Engineer: The target is an archease domain-containing protein: MPYRYLPDIATADVAFEAWGETREEMFCAAADALTNVMVDDLASVTPTEEIVISLANEELDLLLFSFLQELIFLKDARCFLLRVPRIMITETEEVLHLDAIARGERIDNERHPMMVDVKAVTLHLFSVWRQENDWWARVVLDI

The starting antibody Fv is: VH: QVQLVQSGAEVKKPGASVKVSCKASGYTFTNSFIHWVRQAPGQGLEWMGYIIPSKGTTKYNEKFKGKATMTSDTSASTAYMELSSLRSDDTAVYYCARVTSSNFALAYWGQGTTVTVSS VL: DIVMTQSPSTLSASVGDRVTITCKASQSIDKYLAWYQQKPGKAPKLLISDASNLQSGVPSRFSGSGSGTEFTLTISSLQPDDFATYFCQQALDLPFTFGQGTKLEIK

This is the structural model for those sequences.
């Protein structure tokens, strides 16, 4: 999944860009970028549990924001580290709907030493755009 | 083992309705989607829609909006599809199906329910 | 809607033959294609997801390839148990759509 971290953001923040040929692929890349901040090896997150995610928003960028916030919420409230290998985005009457099955496991401090804990997704410099037939997002995380 | 067991065959007259059930076992019912697919006699497969039992969210193929209504009962681990105002061209086998992973391919299928609409 | 077109509609082959079935999408579906086998009176059975991922329990003589708009299902050495109808399905966008099917007849 294509993403890269952006250096030279404020000390208490982590920023990344993520991209994909489709909105759905870009969203999946952003989810991986978020989880990879917190664990060094994404493959260490074993898909033993499944959790449904279903969200709606009129704006694509706010849908991405809500999606990433949901992953942080599930980490905080239910102690899960999750991967989201596929999502479905559909549009009905100018409302975007995101449906997905997240897969992962409970945080295990011995197997998943947390490198950085992510507190929130911020709206600072938050952006979604098209570039050369790809969808792109820039995200700043509060750590 | 994941299993989807559907209700038995139905014979109906035009204008009636029918409700097909799909009872799930071998997994947590609220952790996946249930899809419905129809196959008319001698024909190919048509995707009708899906329901997300944990949320009650439904997505319909536009062709079947107003014809099909999908619901679920999480306490019974059962999904339902009701077909209204039946016509002879609603005669088909109706399948429920579930994805095994996040790629939305249909890995688990019910045995099918034959609905026959005759005058 | 994304139209899926299979070829051929009917295919006759002998045991031991290498058989190829083609599926074409009306627009790019990336890798999001599934293949199903259906025998008379039975539900479809998933063979391959994401164009090339063989499902558990499916014999290794089955394989899939392709991306974008053109995809193939290959049976490397046809067996008597492979008599069936085969469907491709795009799983990129709603409504999900199936090809019209390919009936494989074994002599």
């Amino acid at each position: 999944m294509p993403y890269r971290y952006l250096p030279d953001i404020a000390t208490a923040d982590v920023a990344f860009e993520a991209w994909g040929e489709t909105r759905e692929e870009m969203f999946c890349a952003a989810a991986d970028a978020l989880t990879n901040v917190m664990v060094d090896d994404l493959a260490s997150v074993t898909p033993t549990e499944e959790i449904v995610i279903s969200l709606a928003n009129e704006e694509l960028d706010l849908l991405l924001f809500s999606f990433l916030q949901e992953l942080i919420f599930l980490k905080d409230a239910r102690c899960f580290l999750l991967r989201v290998p596929r999502i479905m985005i559909t549009e009905t009457e100018e409302v975007l709907h995101l449906d997905a099955i997240a897969r992962g496991e409970r945080i295990d401090n011995e197997r998943h030493p947390m490198m950085v804990d992510v507190k929130a997704v911020t709206l600072h410099l938050f952006s979604v755009w098209r570039q050369e037939n790809d969808w792109w997002a820039r995200v700043v995380l509060d750590i | 083992q994941v299993q989807l067991v559907q209700s038995g065959a139905e014979v109906k007259k035009p204008g009636a309705s029918v409700k097909v059930s799909c009872k799930a076992s071998g997994y947590t019912f609220t952790n996946s989607f249930i899809h419905w697919v129809r196959q008319a006699p001698g024909q190919g497969l048509e995707w009708m829609g899906y329901i997300i039992p944990s949320k009650g969210t439904t997505k319909y193929n536009e062709k079947f909006k107003g014809k099909a209504t999908m619901t679920s009962d999480t306490s019974a681990s059962t999904a339902y599809m009701e077909l209204s105002s039946l016509r002879s061209d609603d005669t088909a086998v109706y399948y429920c199906a579930r994805v095994t992973s996040s790629n939305f391919a249909l890995a688990y299928w019910g045995q099918g329910t034959t609905v026959t609409v005759s005058s | 809607d994304i139209v899926m077109t299979q070829s051929p509609s009917t295919l006759s082959a002998s045991v031991g033959d290498r058989v190829t079935i083609t599926c074409k999408a009306s627009q790019s579906i990336d890798k999001y294609l599934a293949w199903y086998q259906q025998k008379p009176g039975k539900a479809p059975k998933l063979l391959i997801s994401d164009a090339s991922n063989l499902q558990s329990g499916v014999p290794s003589r089955f394989s899939g390839s392709g991306s974008g708009t053109e995809f193939t299902l290959t049976i490397s050495s046809l067996q008597p148990d492979d008599f069936a109808t085969y469907f491709c399905q795009q799983a990129l966008d709603l409504p999900f759509t199936f090809g019209q099917g390919t009936k494989l007849e074994i002599k």

Where do they meet?

Analyst: Mostly on the target's strands, around E50, V52, M88 and H97 to R103, and on the loop carrying R86. Antibody residues take the prefix heavy or light, and all others belong to the target. Numbering is sequential along each chain. Every structure and every change in binding here is a computed prediction, unconfirmed by measurement.

Engineer: With the start as the baseline, what about heavy S32→Y? The serine only grazes V52 and I101.

Analyst: It scores far below the baseline, with no reliable pose. There may be too little room for a ring there.

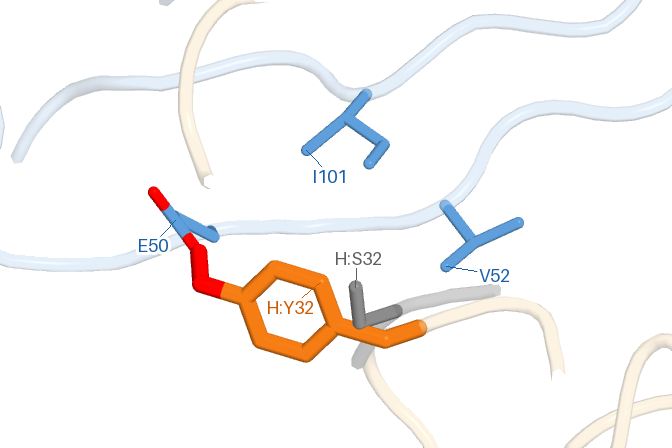
Heavy S32→Y near E50, V52 and I101, with the old side chain gray, the new one orange and target residues blue. Only one of the repeated predictions is pictured each time, with dashes for its possible hydrogen bonds; a bond that most other predictions lack is treated as absent in the text.

Engineer: Light Y32 rests against R86. How does light Y32→F do?

Analyst: Far below the baseline, and its placement is uncertain. Only the hydroxyl is removed, which suggests it makes a useful polar contact, perhaps with nearby E25.

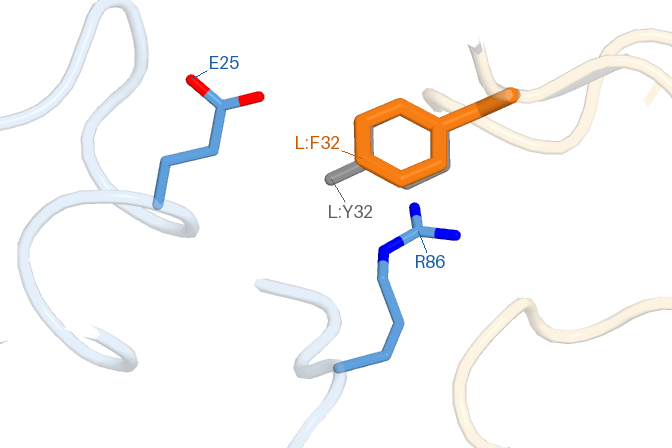
Light Y32→F laid onto the baseline pose, beside E25 and R86.

Engineer: And heavy S102→R + light L92→D? The serine brushes P85, R86 and R103, while the leucine's backbone hydrogen-bonds to R86.

Analyst: This mutant scores far below the baseline and has no dependable pose. Arginine beside two target arginines could be repelled, but either substitution may be responsible.

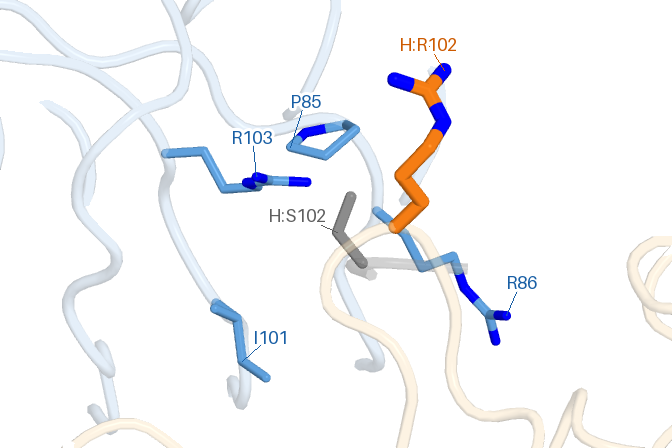
Heavy S102→R among P85, R86, I101 and R103.

Engineer: What of heavy S101→P + light F96→G? The serine lightly touches R103, and the phenylalanine lies against M88.

Analyst: It lands far below the baseline, without a clear binding mode. Proline may distort heavy CDR3, and glycine removes a ring that covers M88. Their effects can't be separated.

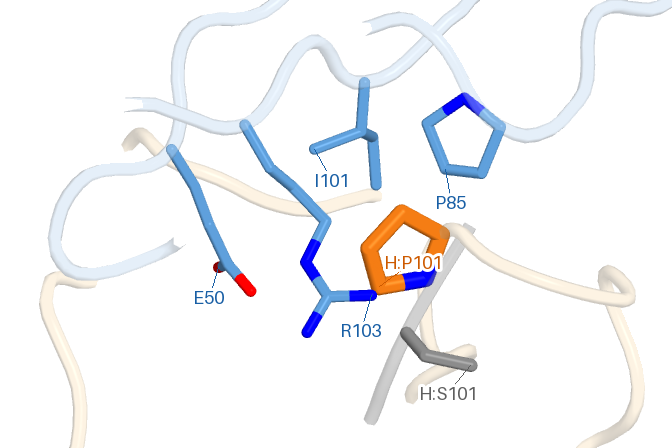
Heavy S101→P with E50, P85, I101 and R103.

Engineer: Take heavy S102→D + light D93→Q. That serine skims P85, R86 and R103, and the old aspartate just reaches M88.

Analyst: The pair scores far above the baseline, and both substitutions carry forward. Heavy D102 sits against R103 and forms a salt bridge with it, while light Q93 still hardly meets M88. Matching that positive patch is the likely explanation, though neither substitution appears alone.

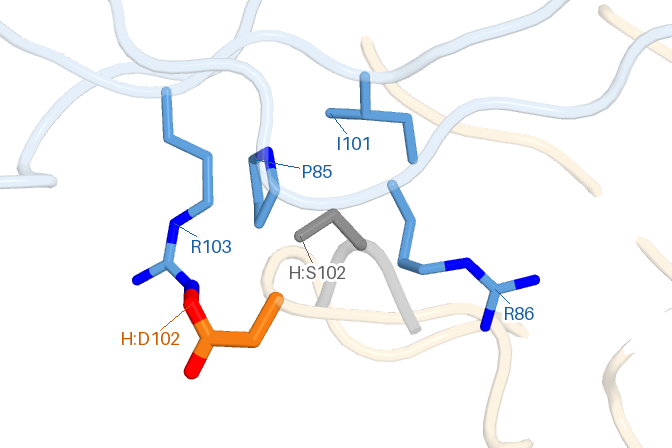
Heavy S102→D among P85, R86, I101 and R103.

Engineer: In this baseline, light L92 only brushes R86 and M88. What does light L92→R do?

Analyst: It scores about level, so the leucine stays. The arginine's backbone hydrogen-bonds to R86, while heavy S101 loses contact with E50. A backbone bond needs no particular side chain, which may explain the tolerance.

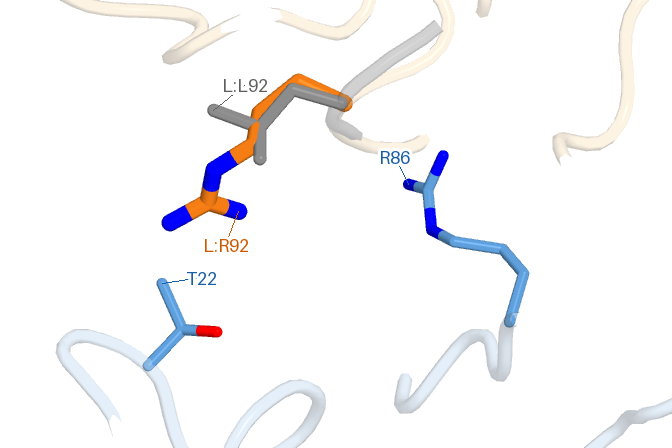
Light L92→R beside T22 and R86.

Engineer: How about heavy F104→E + light A91→Y? The phenylalanine nestles against R86, I87 and M88, and the alanine's backbone bonds to R86.

Analyst: That falls far below the baseline, with no trustworthy pose. Burying a charge in the ring's place could be costly, and tyrosine could crowd the target's loop.

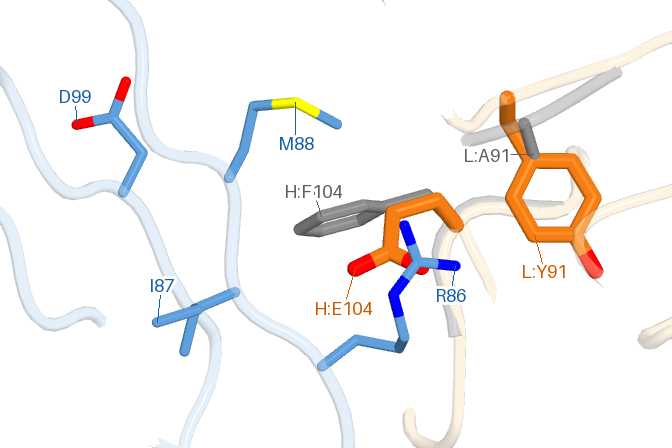
Heavy F104→E + light A91→Y laid onto the baseline pose, with R86, I87, M88 and D99.

Engineer: Heavy V99 makes only slight contact with I101. What happens with heavy V99→T?

Analyst: It scores below the baseline. Threonine touches I101 just as lightly, but neighboring heavy R98 loses its salt bridge to E50. The cost may therefore be indirect, through a small rearrangement of the loop.

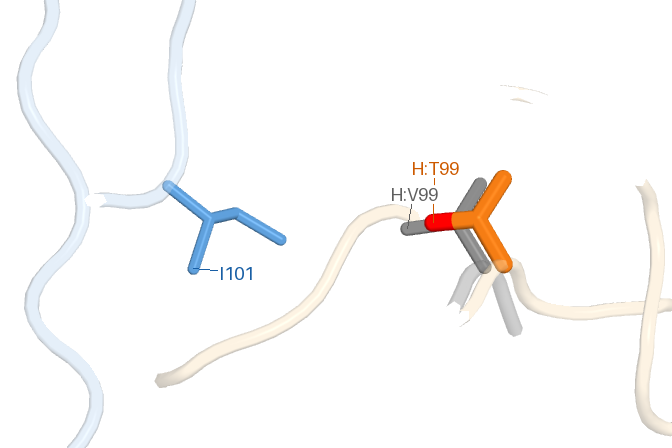
Heavy V99→T next to I101.

Engineer: And heavy S32→G + heavy F104→R? The serine grazes V52 and I101, and the ring covers R86, I87 and M88.

Analyst: The mutant is far below the baseline and can't be placed reliably. Arginine would bring positive charge close to R86, and glycine may loosen heavy CDR1. Either could contribute.

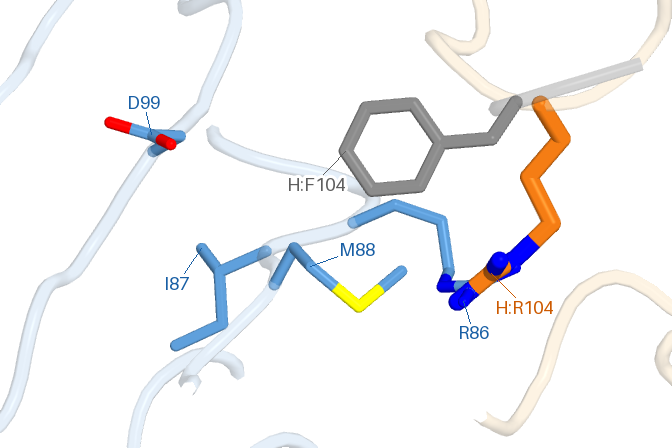
Heavy F104→R laid onto the baseline pose, with R86, I87, M88 and D99.

Engineer: Consider heavy F104→W + light L94→F. It changes that same ring, plus a leucine resting on M88 and T90.

Analyst: It scores below the baseline. Tryptophan keeps R86 and M88 and reaches D99, A100 and I101, but leaves I87. Light F94 holds only M88. Meanwhile heavy F33 loses A100, heavy I52 loses D99 and heavy K55 loses the target's S54. The larger rings seem to displace their neighbors.

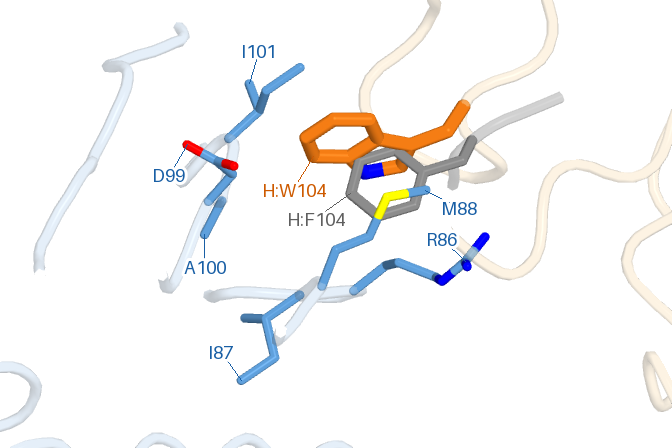
Heavy F104→W with R86, I87, M88, D99, A100 and I101.

Engineer: What about heavy K59→E + light Q93→L? The lysine lies along H97 and forms a salt bridge with D99, while the glutamine skims M88.

Analyst: It comes in far below the baseline, with no convincing pose. Repulsion between the new glutamate and D99 is plausible, though the leucine may share the blame.

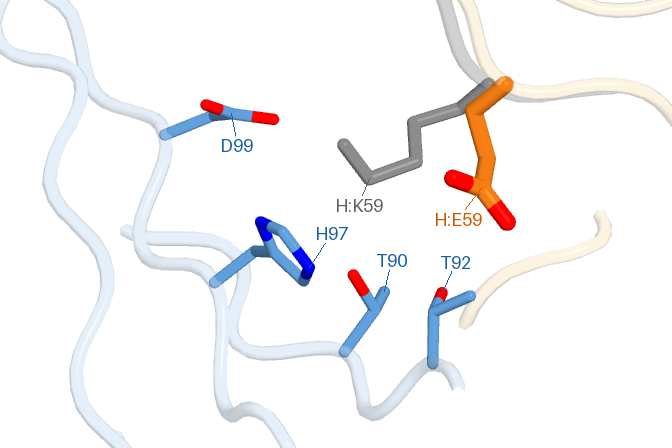
Heavy K59→E laid onto the baseline pose, near T90, T92, H97 and D99.

Engineer: And heavy S54→D + heavy F104→T? The serine just touches V52, and the phenylalanine spans R86 to M88.

Analyst: This scores far below the baseline, and the pose is unresolved. Threonine is probably too short to replace the ring, while the aspartate's own effect is unknown.

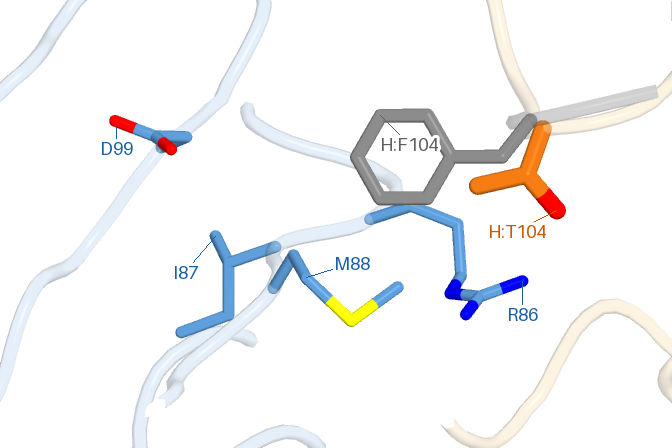
Heavy F104→T laid onto the baseline pose, with R86, I87, M88 and D99.

Engineer: How does heavy K59→M + light L94→M fare? The lysine meets H97 and D99, the leucine M88 and T90.

Analyst: About even with the baseline, so neither is kept. Heavy M59 retains H97 without the salt bridge. Light M94 retains M88 and makes a backbone hydrogen bond to T90. Heavy K55 trades the target's S54 for a bond to V52's backbone, and heavy F104 gains D99, while heavy F33 loses A100 and heavy I52 loses D99. The salt bridge looks dispensable here, perhaps because other contacts compensate.

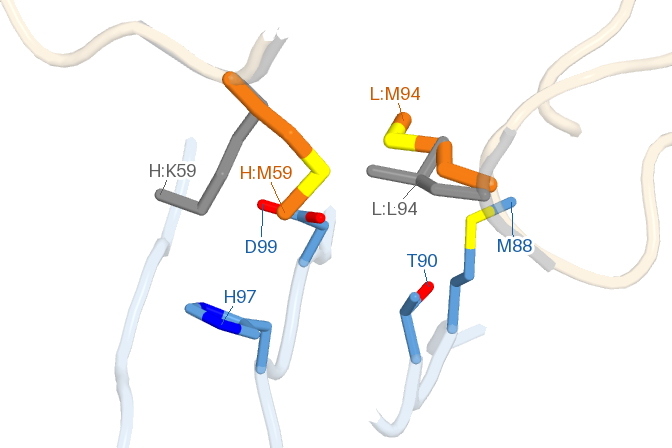
Heavy K59→M + light L94→M near M88, T90, H97 and D99, with the old binder laid onto the new pose.

Engineer: Light D30 sits close to E21 and E25. What does light D30→S give?

Analyst: It scores above the baseline and replaces it. The serine makes no lasting contact with the target, so the gain probably comes from removing a negative charge beside two glutamates.

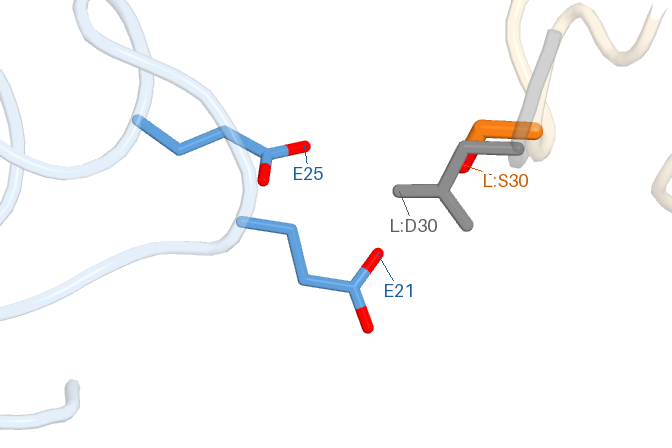
Light D30→S near E21 and E25.

Engineer: And heavy N31→S + heavy V99→N? The old asparagine leans on E50 and hydrogen-bonds to its backbone, while the valine grazes I101.

Analyst: This mutant scores above the baseline, and both substitutions are kept. Heavy S31 rests on E50 without that bond, and heavy N99 still only grazes I101. Heavy K55 gains contact with V52, heavy K59 with H97, and light L92's backbone bonds to R86, though heavy S101 stops packing against E50. The interface may settle better overall, but the local contacts don't explain why.

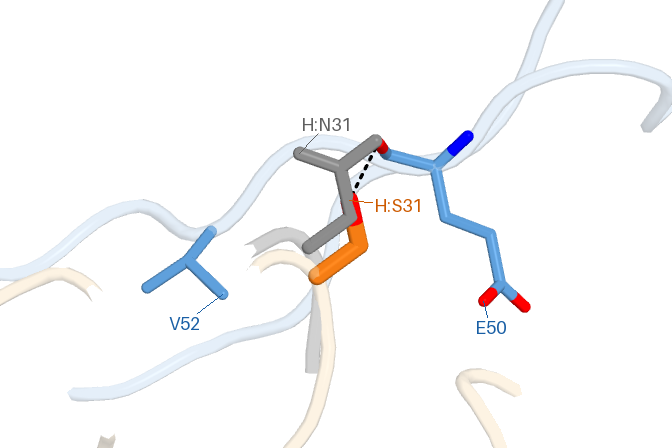
Heavy N31→S beside E50 and V52.

Engineer: What about heavy S101→T + heavy F104→H? The serine now hydrogen-bonds to E50 and R103 and presses against I101 and R103. The phenylalanine still covers R86 to M88.

Analyst: It scores far below the baseline. The pose shifts, leaving heavy T101 just touching P85 and R86 and heavy H104 hydrogen-bonded to E24. Heavy T30 bonds to E50, and heavy F33 and heavy Y50 reach M88, but heavy S31, heavy F33 and heavy K55 lose E50, A100 and the target's S54, respectively. Disturbing two anchors together probably costs more than the new contacts return.

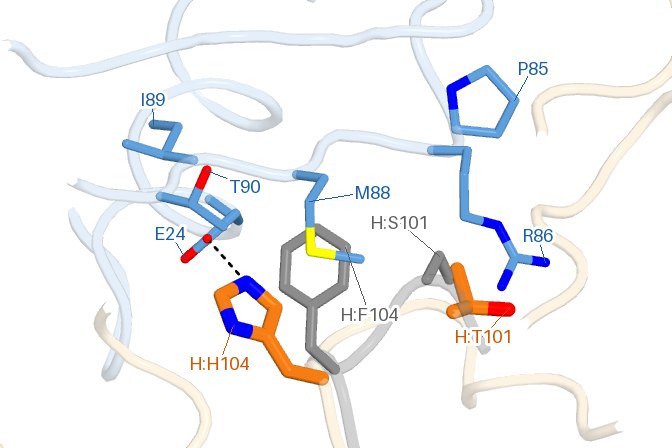
Heavy S101→T + heavy F104→H near E24, P85, R86 and M88, with the old binder laid onto the new pose.

Engineer: Which design is best overall?

Analyst: The one with heavy N31→S + heavy V99→N + heavy S102→D + light D30→S + light D93→Q. It scores far above the start and has a confidently predicted interface: VH: QVQLVQSGAEVKKPGASVKVSCKASGYTFTSSFIHWVRQAPGQGLEWMGYIIPSKGTTKYNEKFKGKATMTSDTSASTAYMELSSLRSDDTAVYYCARNTSDNFALAYWGQGTTVTVSS VL: DIVMTQSPSTLSASVGDRVTITCKASQSISKYLAWYQQKPGKAPKLLISDASNLQSGVPSRFSGSGSGTEFTLTISSLQPDDFATYFCQQALQLPFTFGQGTKLEIK

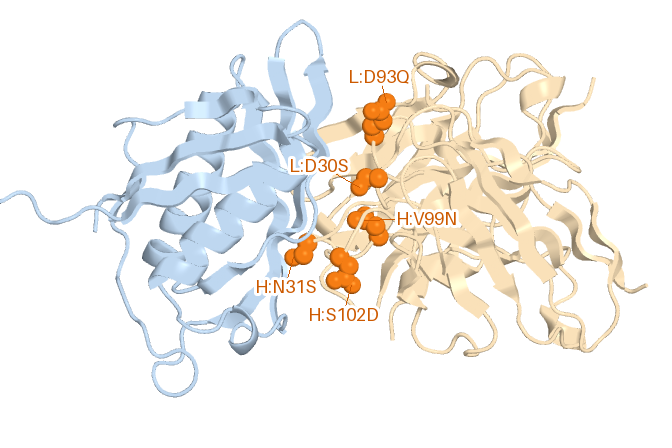
The whole final complex, with the target pale blue, the binder pale orange and side chains that differ from the start as orange spheres.

Engineer: So what does this target want from a binder?

Analyst: The predictions favor a nonpolar center: phenylalanine at heavy 104 against R86 to M88, heavy F33 over D99 to I101, and light L94 and light F96 on M88. Around it they favor matched polar groups. Heavy D102 pairs with R103, heavy R98 with E50, and the small heavy S101 bonds to both target residues. Heavy Y50 and heavy K59 meet D99, although the lysine appears replaceable by methionine. Light Y32 hydrogen-bonds to E25, and the backbones of light A91 and light L92 hold R86.

They argue against like charges, most clearly an acid at light 30 and possibly an acid at heavy 59 or arginine at heavy 102. They also disfavor tyrosine at heavy 32, threonine at heavy 99 and losing light Y32's hydroxyl. Every mutant replacing heavy F104 scores lower, though each carries a second substitution, so keeping that ring is the safer inference.